An aspartate on a loop just past an arginine-bearing helix offers a negative charge amid the small nonpolar side chains of this site. The target is 5-hydroxyisourate hydrolase from Candidatus Kentron sp. LFY, and the binder is a nanobody, numbered sequentially along its chain. All structures and outcomes here are computed, not measured at the bench.

Target: MMNISVHILDMADGRGATEVPIRLEREISPGQSIVVFVGITLPDGRRMDLLPKKAPMGIYRMIIDSGAYFARRDIVARFPRILITFRADQDVNYHLPVYIGPHAFQTYRGS

Starting nanobody: DVQLQASGGGSVQAGGSLRLSCVASQNLSGSRIRGWYRQVPGSQRERVALIYETYTYLAGSVEGRFTISRDNAKNSIYLQMNNLKPEDSAVYYCRAKSDKDYWGQGTQVTVSS

Predicted complex (target, then binder):
Amino acid sequence: MMNISVHILDMADGRGATEVPIRLEREISPGQSIVVFVGITLPDGRRMDLLPKKAPMGIYRMIIDSGAYFARRDIVARFPRILITFRADQDVNYHLPVYIGPHAFQTYRGS
Amino acid sequence: DVQLQASGGGSVQAGGSLRLSCVASQNLSGSRIRGWYRQVPGSQRERVALIYETYTYLAGSVEGRFTISRDNAKNSIYLQMNNLKPEDSAVYYCRAKSDKDYWGQGTQVTVSS
């Protein structure tokens, strides 16, 4: 069954970025989207099973409030949030690894 | 350079409310970290509340009683303090942080039992 997971890591120490606010949206038309998930990352920086059962295939966008994570740590980050748009068009789990720093971020294809 | 002016302190009985205001001399909108700290003589200054973009944080000791908010058009942040307790008595300082760290002069809050 198709699903989405995320793992956010802090570049400074390689550990999970805990309690990072995240939002997952699905694009329904150009410029229009609906919210599918809202929450925070767990202590290890992960959140699994972001989609409900029978979630439609399509274009999804992960919004990561990395700036809030750094602000809580008294760091003014260059990127207040990170947006990652990706296709979910197969019956697989789409894993999104994301490394965050105050002045850089990186993602790549996890699965 | 940014100047911060805090106001709204005073004396109140336990269970009462106060609203602190902090006005900045320049626009502080965007990604800056803004917040309220408090200090009792002889102790370290502690963070009470933080606002960053739409994210807010409240210390556990004030969660559910205090609310931080902002009005970017007035270059202001506010701390609404409800159900005040004697242990909330302190000097309250507003702060704005970017590449530089700006502090207000403080406003005294005194809560009598």

That aspartate, D74, forms salt bridges with the binder's CDR3 residues R95 and K97, while CDR1's I33 rests against target A71, D74, I75 and V76. In CDR2, L50, Y52 and Y55 cover the target helix, and E53 pairs with target R81. Framework R47 hydrogen-bonds to the backbone of target R72. Each mutation below is in the binder, and each mutant is compared with the reference, the best design so far.

What do I33->L, Y55->F and R95->K do together? They are predicted to diminish binding sharply. The mutant has no reliable docked position, so its contacts are unknown. Though conservative, the mutations alter I33's branching, remove the hydroxyl from the ring lying on target P21 and A68, and shorten a partner of D74.

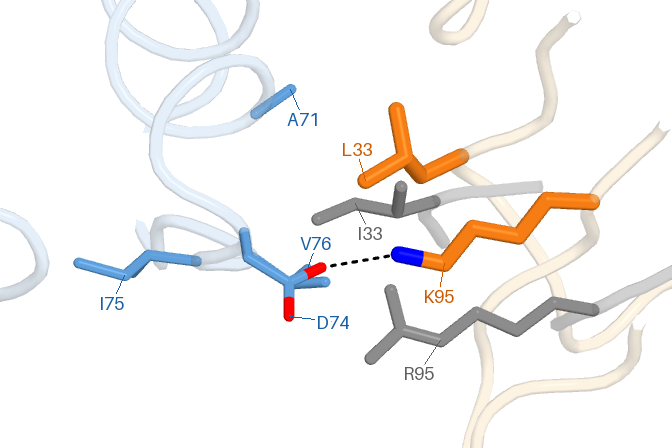
I33->L and R95->K beside A71, D74, I75 and V76, with old side chains gray, new ones orange and target residues blue. Each close-up shows one of several predicted models, with close polar atoms joined by dashes; the discussion ignores those that don't recur across predictions.

How does CDR2 take L50->D, E53->D and Y55->T? This mutant ranks far lower, and its placement is uncertain. Plausibly, a charge suits target A71 less than leucine does, a shorter acid struggles to reach R81, and threonine covers less than tyrosine.

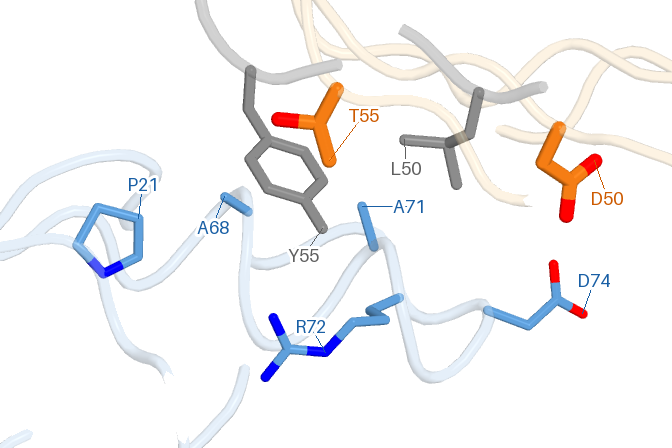
Y55->T and L50->D near target P21, A68, A71, R72 and D74.

What about I33->F, Y52->N and E53->Y? The combination is predicted to be strongly deleterious. No dependable complex emerges, but the mutations enlarge a well-packed side chain, remove the ring covering target G67, A68, A71 and P80, and give up the charge facing R81.

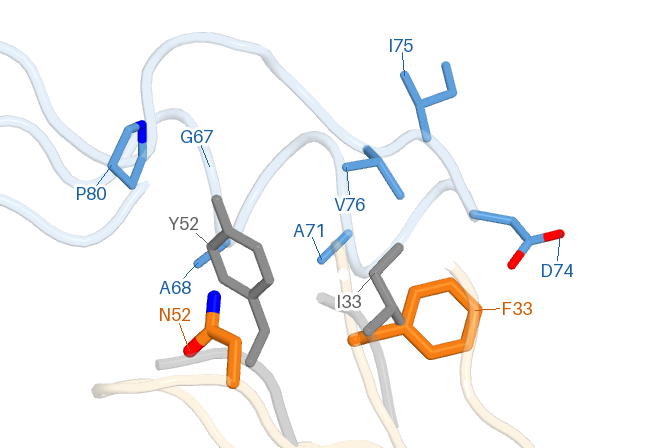
I33->F and Y52->N, overlaid on the reference pose, near target G67, A68, A71 and D74 to V76.

Does S98->Y in CDR3 matter on its own? It is predicted to be neutral. Tyrosine only grazes target V76, as serine does, although the binder's K97 now packs there. The starting design remains the reference.

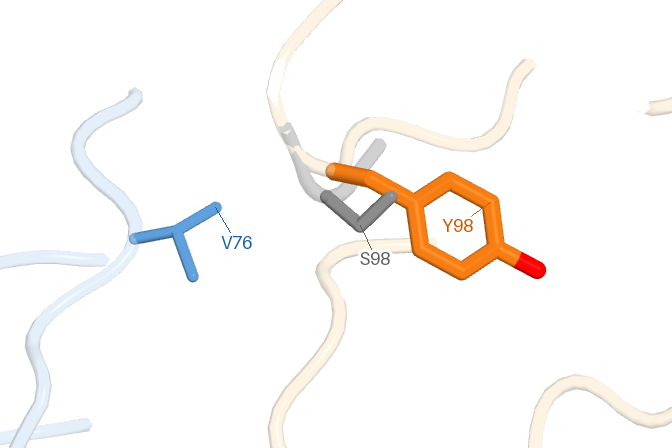
S98->Y beside target V76.

How do S31->A, Y55->D and R95->D fare? They underperform badly in silico, leaving the binding mode unresolved. CDR1's S31 merely brushes target V76, so likelier causes are the lost Y55 ring and an acid at 95 that could repel target D74.

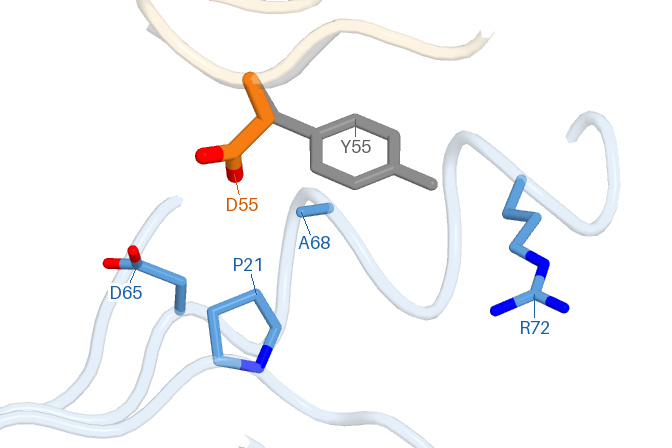
Y55->D, overlaid on the reference pose, near target P21, D65, A68 and R72.

What follows from Y57->H in CDR2? It is predicted to boost binding. Tyrosine makes no lasting contact, whereas histidine packs against target R72, perhaps because a flat ring can lie along arginine. This mutant becomes the reference, and its Y55 also hydrogen-bonds to R72.

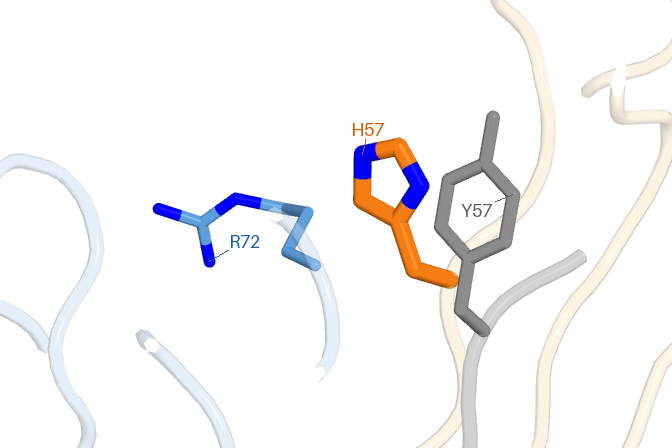
Y57->H beside target R72.

Where do S31->Q, Y52->N and Y55->M leave the design? It ranks much lower and cannot be placed with confidence. Both tyrosines on the target helix are gone, and methionine cannot reproduce Y55's hydrogen bond to R72.

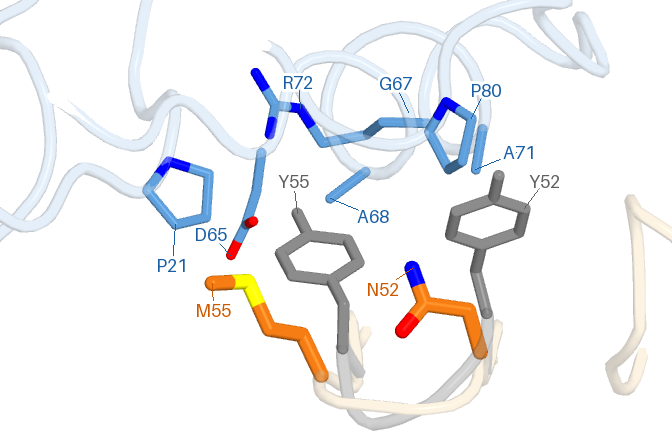
Y55->M and Y52->N, overlaid on the reference pose, near target P21, G67, A68, A71 and R72.

What happens with L50->Y, Y52->K and S98->A? The mutant is predicted to bind far more weakly, and it docks differently. K52 gives up the contacts with target G67, A68 and A71 for a salt bridge to D74 and packing on V76. Y50 trades R72 for a hydrogen bond to D74, and A98 loses touch with V76. The new polar bonds apparently do not make up for the old helix packing.

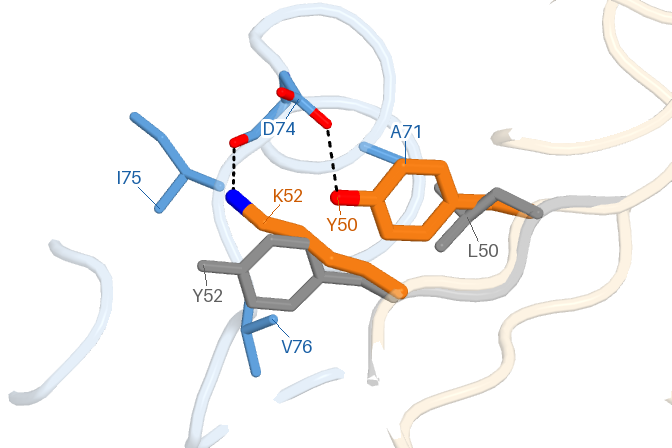
Y52->K and L50->Y near target A71, D74, I75 and V76, with the old binder overlaid on the new pose.

What is the effect of I33->M, Y52->F and S98->E? They are predicted to be highly deleterious, with no trustworthy pose. Position 52 keeps its ring, so the cause could be its missing hydroxyl, a floppier chain at 33, or the added acid near target V76.

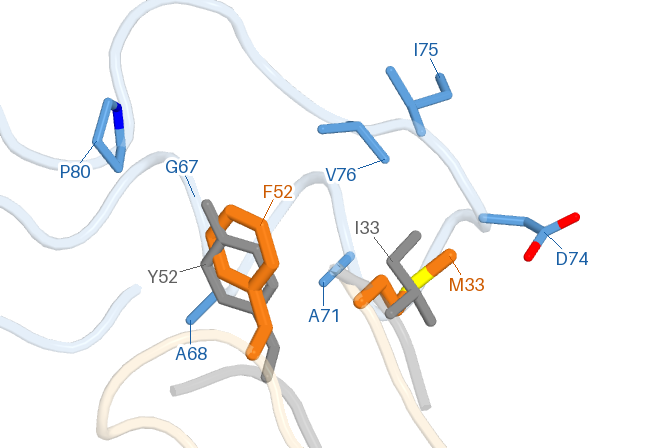
Y52->F and I33->M near target G67, A68, A71 and D74 to V76.

And D99->Y alone, in CDR3? It ranks about level with the reference and is not kept. Neither side chain holds a contact with the target, which may explain the indifference.

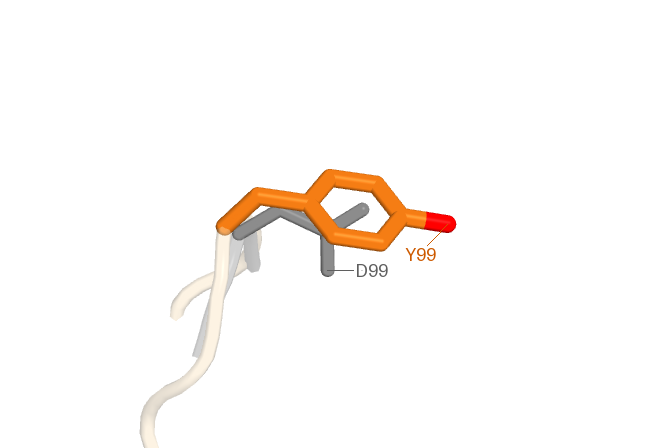
D99->Y, with no target residue close enough to draw.

How does the binder respond to S31->A, L50->F and E53->S? It underperforms in silico. A31 only skims target V76 and P80, and F50 keeps leucine's contacts with A71 and R72. The R81 salt bridge disappears, however, H57 leaves R72, and Y55 shifts its hydrogen bond from R72 to D65. The lost charge pair and ring packing are reasonable suspects.

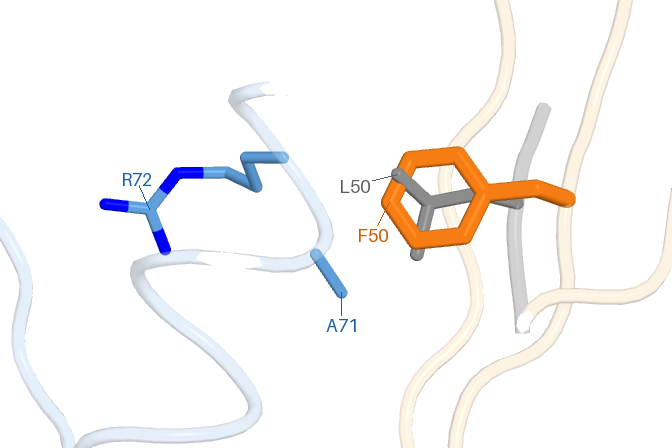
L50->F beside target A71 and R72.

What comes of S31->P, I33->V and Y55->A? Together they are predicted to diminish binding greatly. P31 stays marginal, while V33 keeps target A71 and V76 but loses D74 and I75. A55 scarcely reaches A68 and gives up P21 and R72. The smaller side chains seem to leave both patches underfilled.

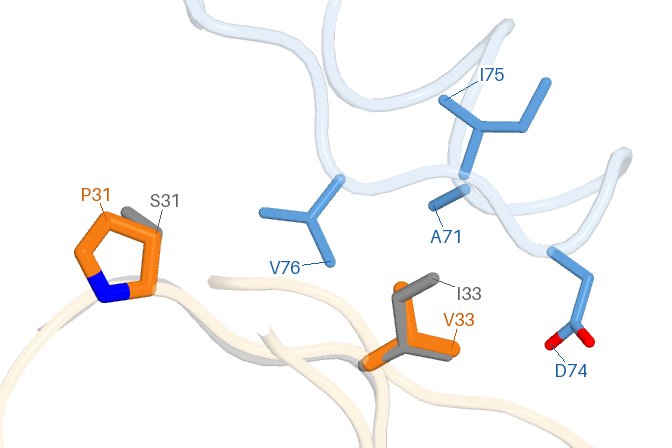
I33->V and S31->P near target A71, D74, I75 and V76.

How do S31->F, Y55->Q and H57->Y compare? They rank far lower, without a credible docked model. Reverting 57 undoes the earlier gain at target R72, and glutamine lacks Y55's broad face for P21 and A68. The bulkier residue at 31 may also contribute.

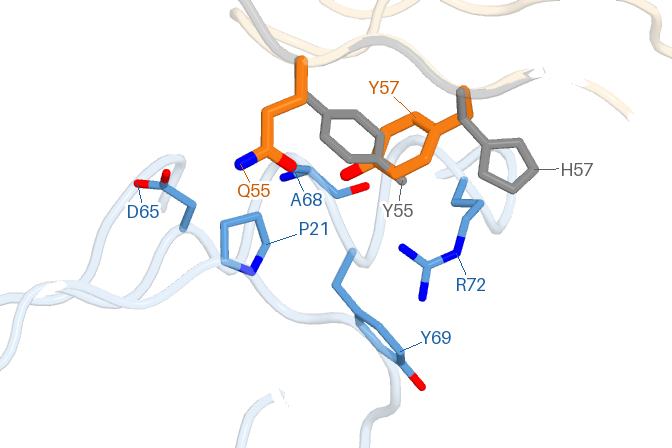
Y55->Q and H57->Y, overlaid on the reference pose, near target P21, D65, A68, Y69 and R72.

What do R32->Y, H57->F and S98->Y bring? The mutant outperforms the reference in silico and replaces it. F57 keeps a ring on target R72, Y98 now packs properly on V76, and CDR1's position 32 stays out of contact. Y55 moves its hydrogen bond from R72 to D65, and R47 stops packing on R72. Since S98->Y alone was neutral earlier, the credit belongs to the set.

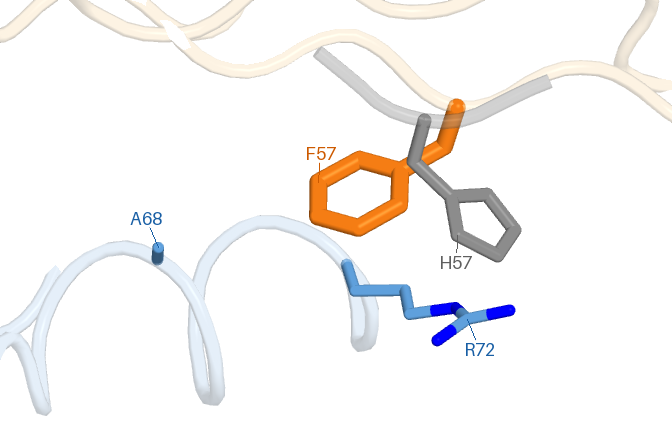
H57->F near target A68 and R72.

What changes with R34->M, T54->D and F57->H? The trio is predicted to be neutral, so the reference stands. Positions 34 and 54, in CDR1 and CDR2, make no steady contact before or after. Histidine packs on target R72 as phenylalanine does, and Y55 switches back from D65 to R72, suggesting that either arrangement serves.

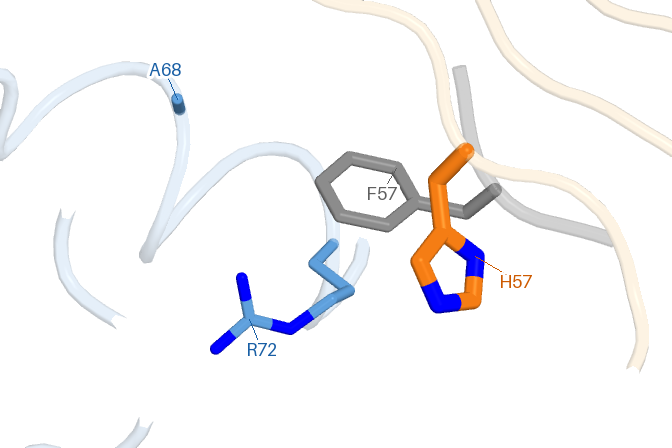
F57->H near target A68 and R72.

What results from Y52->A, Y55->E and Y98->P? This mutant is predicted to bind much more weakly, and its position is indeterminate. The rings covering the target helix, P21 and V76 all vanish, and E55 could repel D65 where tyrosine hydrogen-bonds to it.

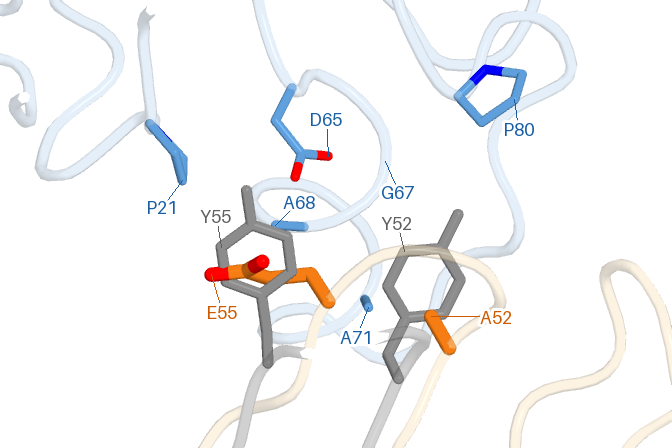
Y55->E and Y52->A near target P21, D65, G67, A68, A71 and P80.

How do G30->D, L50->A and D99->Y play out? The mutant is predicted to bind more tightly and becomes the reference. CDR1's position 30 stays clear of the target, Y99 just brushes target R78, and A50 drops leucine's contact with R72. Meanwhile F57 gains packing on A71, and R47 hydrogen-bonds to the A71 backbone. Alanine may make room for these neighbors, though no mutant isolates it.

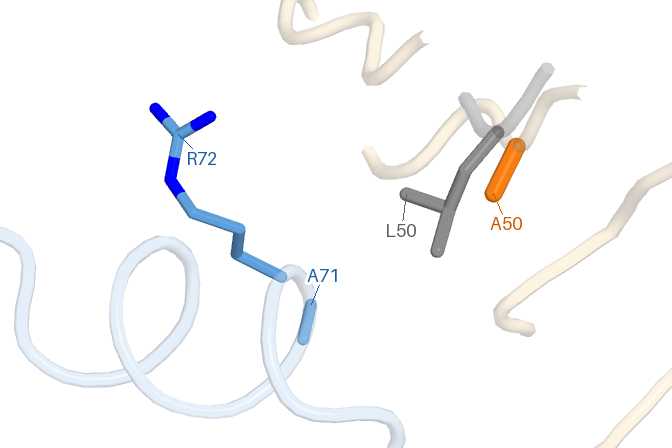
L50->A beside target A71 and R72.

This last mutant is the best overall, ranking far higher than the start with a confidently modelled interface. It carries G30->D, R32->Y, L50->A, Y57->F, S98->Y and D99->Y.

Final nanobody: DVQLQASGGGSVQAGGSLRLSCVASQNLSDSYIRGWYRQVPGSQRERVAAIYETYTFLAGSVEGRFTISRDNAKNSIYLQMNNLKPEDSAVYYCRAKYYKDYWGQGTQVTVSS

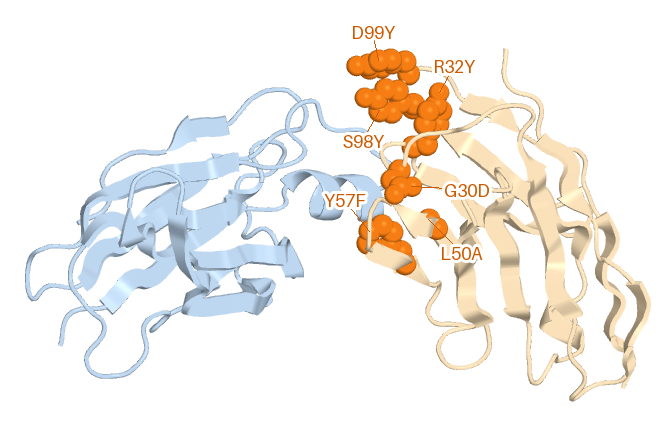
The final complex, with the target pale blue, the binder pale orange and side chains that differ from the start as orange spheres.

For this target, the predictions favor tyrosines at binder positions 52 and 55 over the small residues of the helix, with histidine or phenylalanine at 57 against target R72. They favor isoleucine at 33 against target A71 and D74 to V76. Charges should be complementary, with R95 and K97 facing target D74 and E53 facing R81, while R47 bonds to the helix backbone. A small residue at 50 and a tyrosine at 98 on target V76 fit the best design.

The predictions argue against replacing I33, Y52, E53, Y55 or R95, and against large or acidic residues at 50. Those mutations only ever appear in combinations, so their individual costs remain uncertain.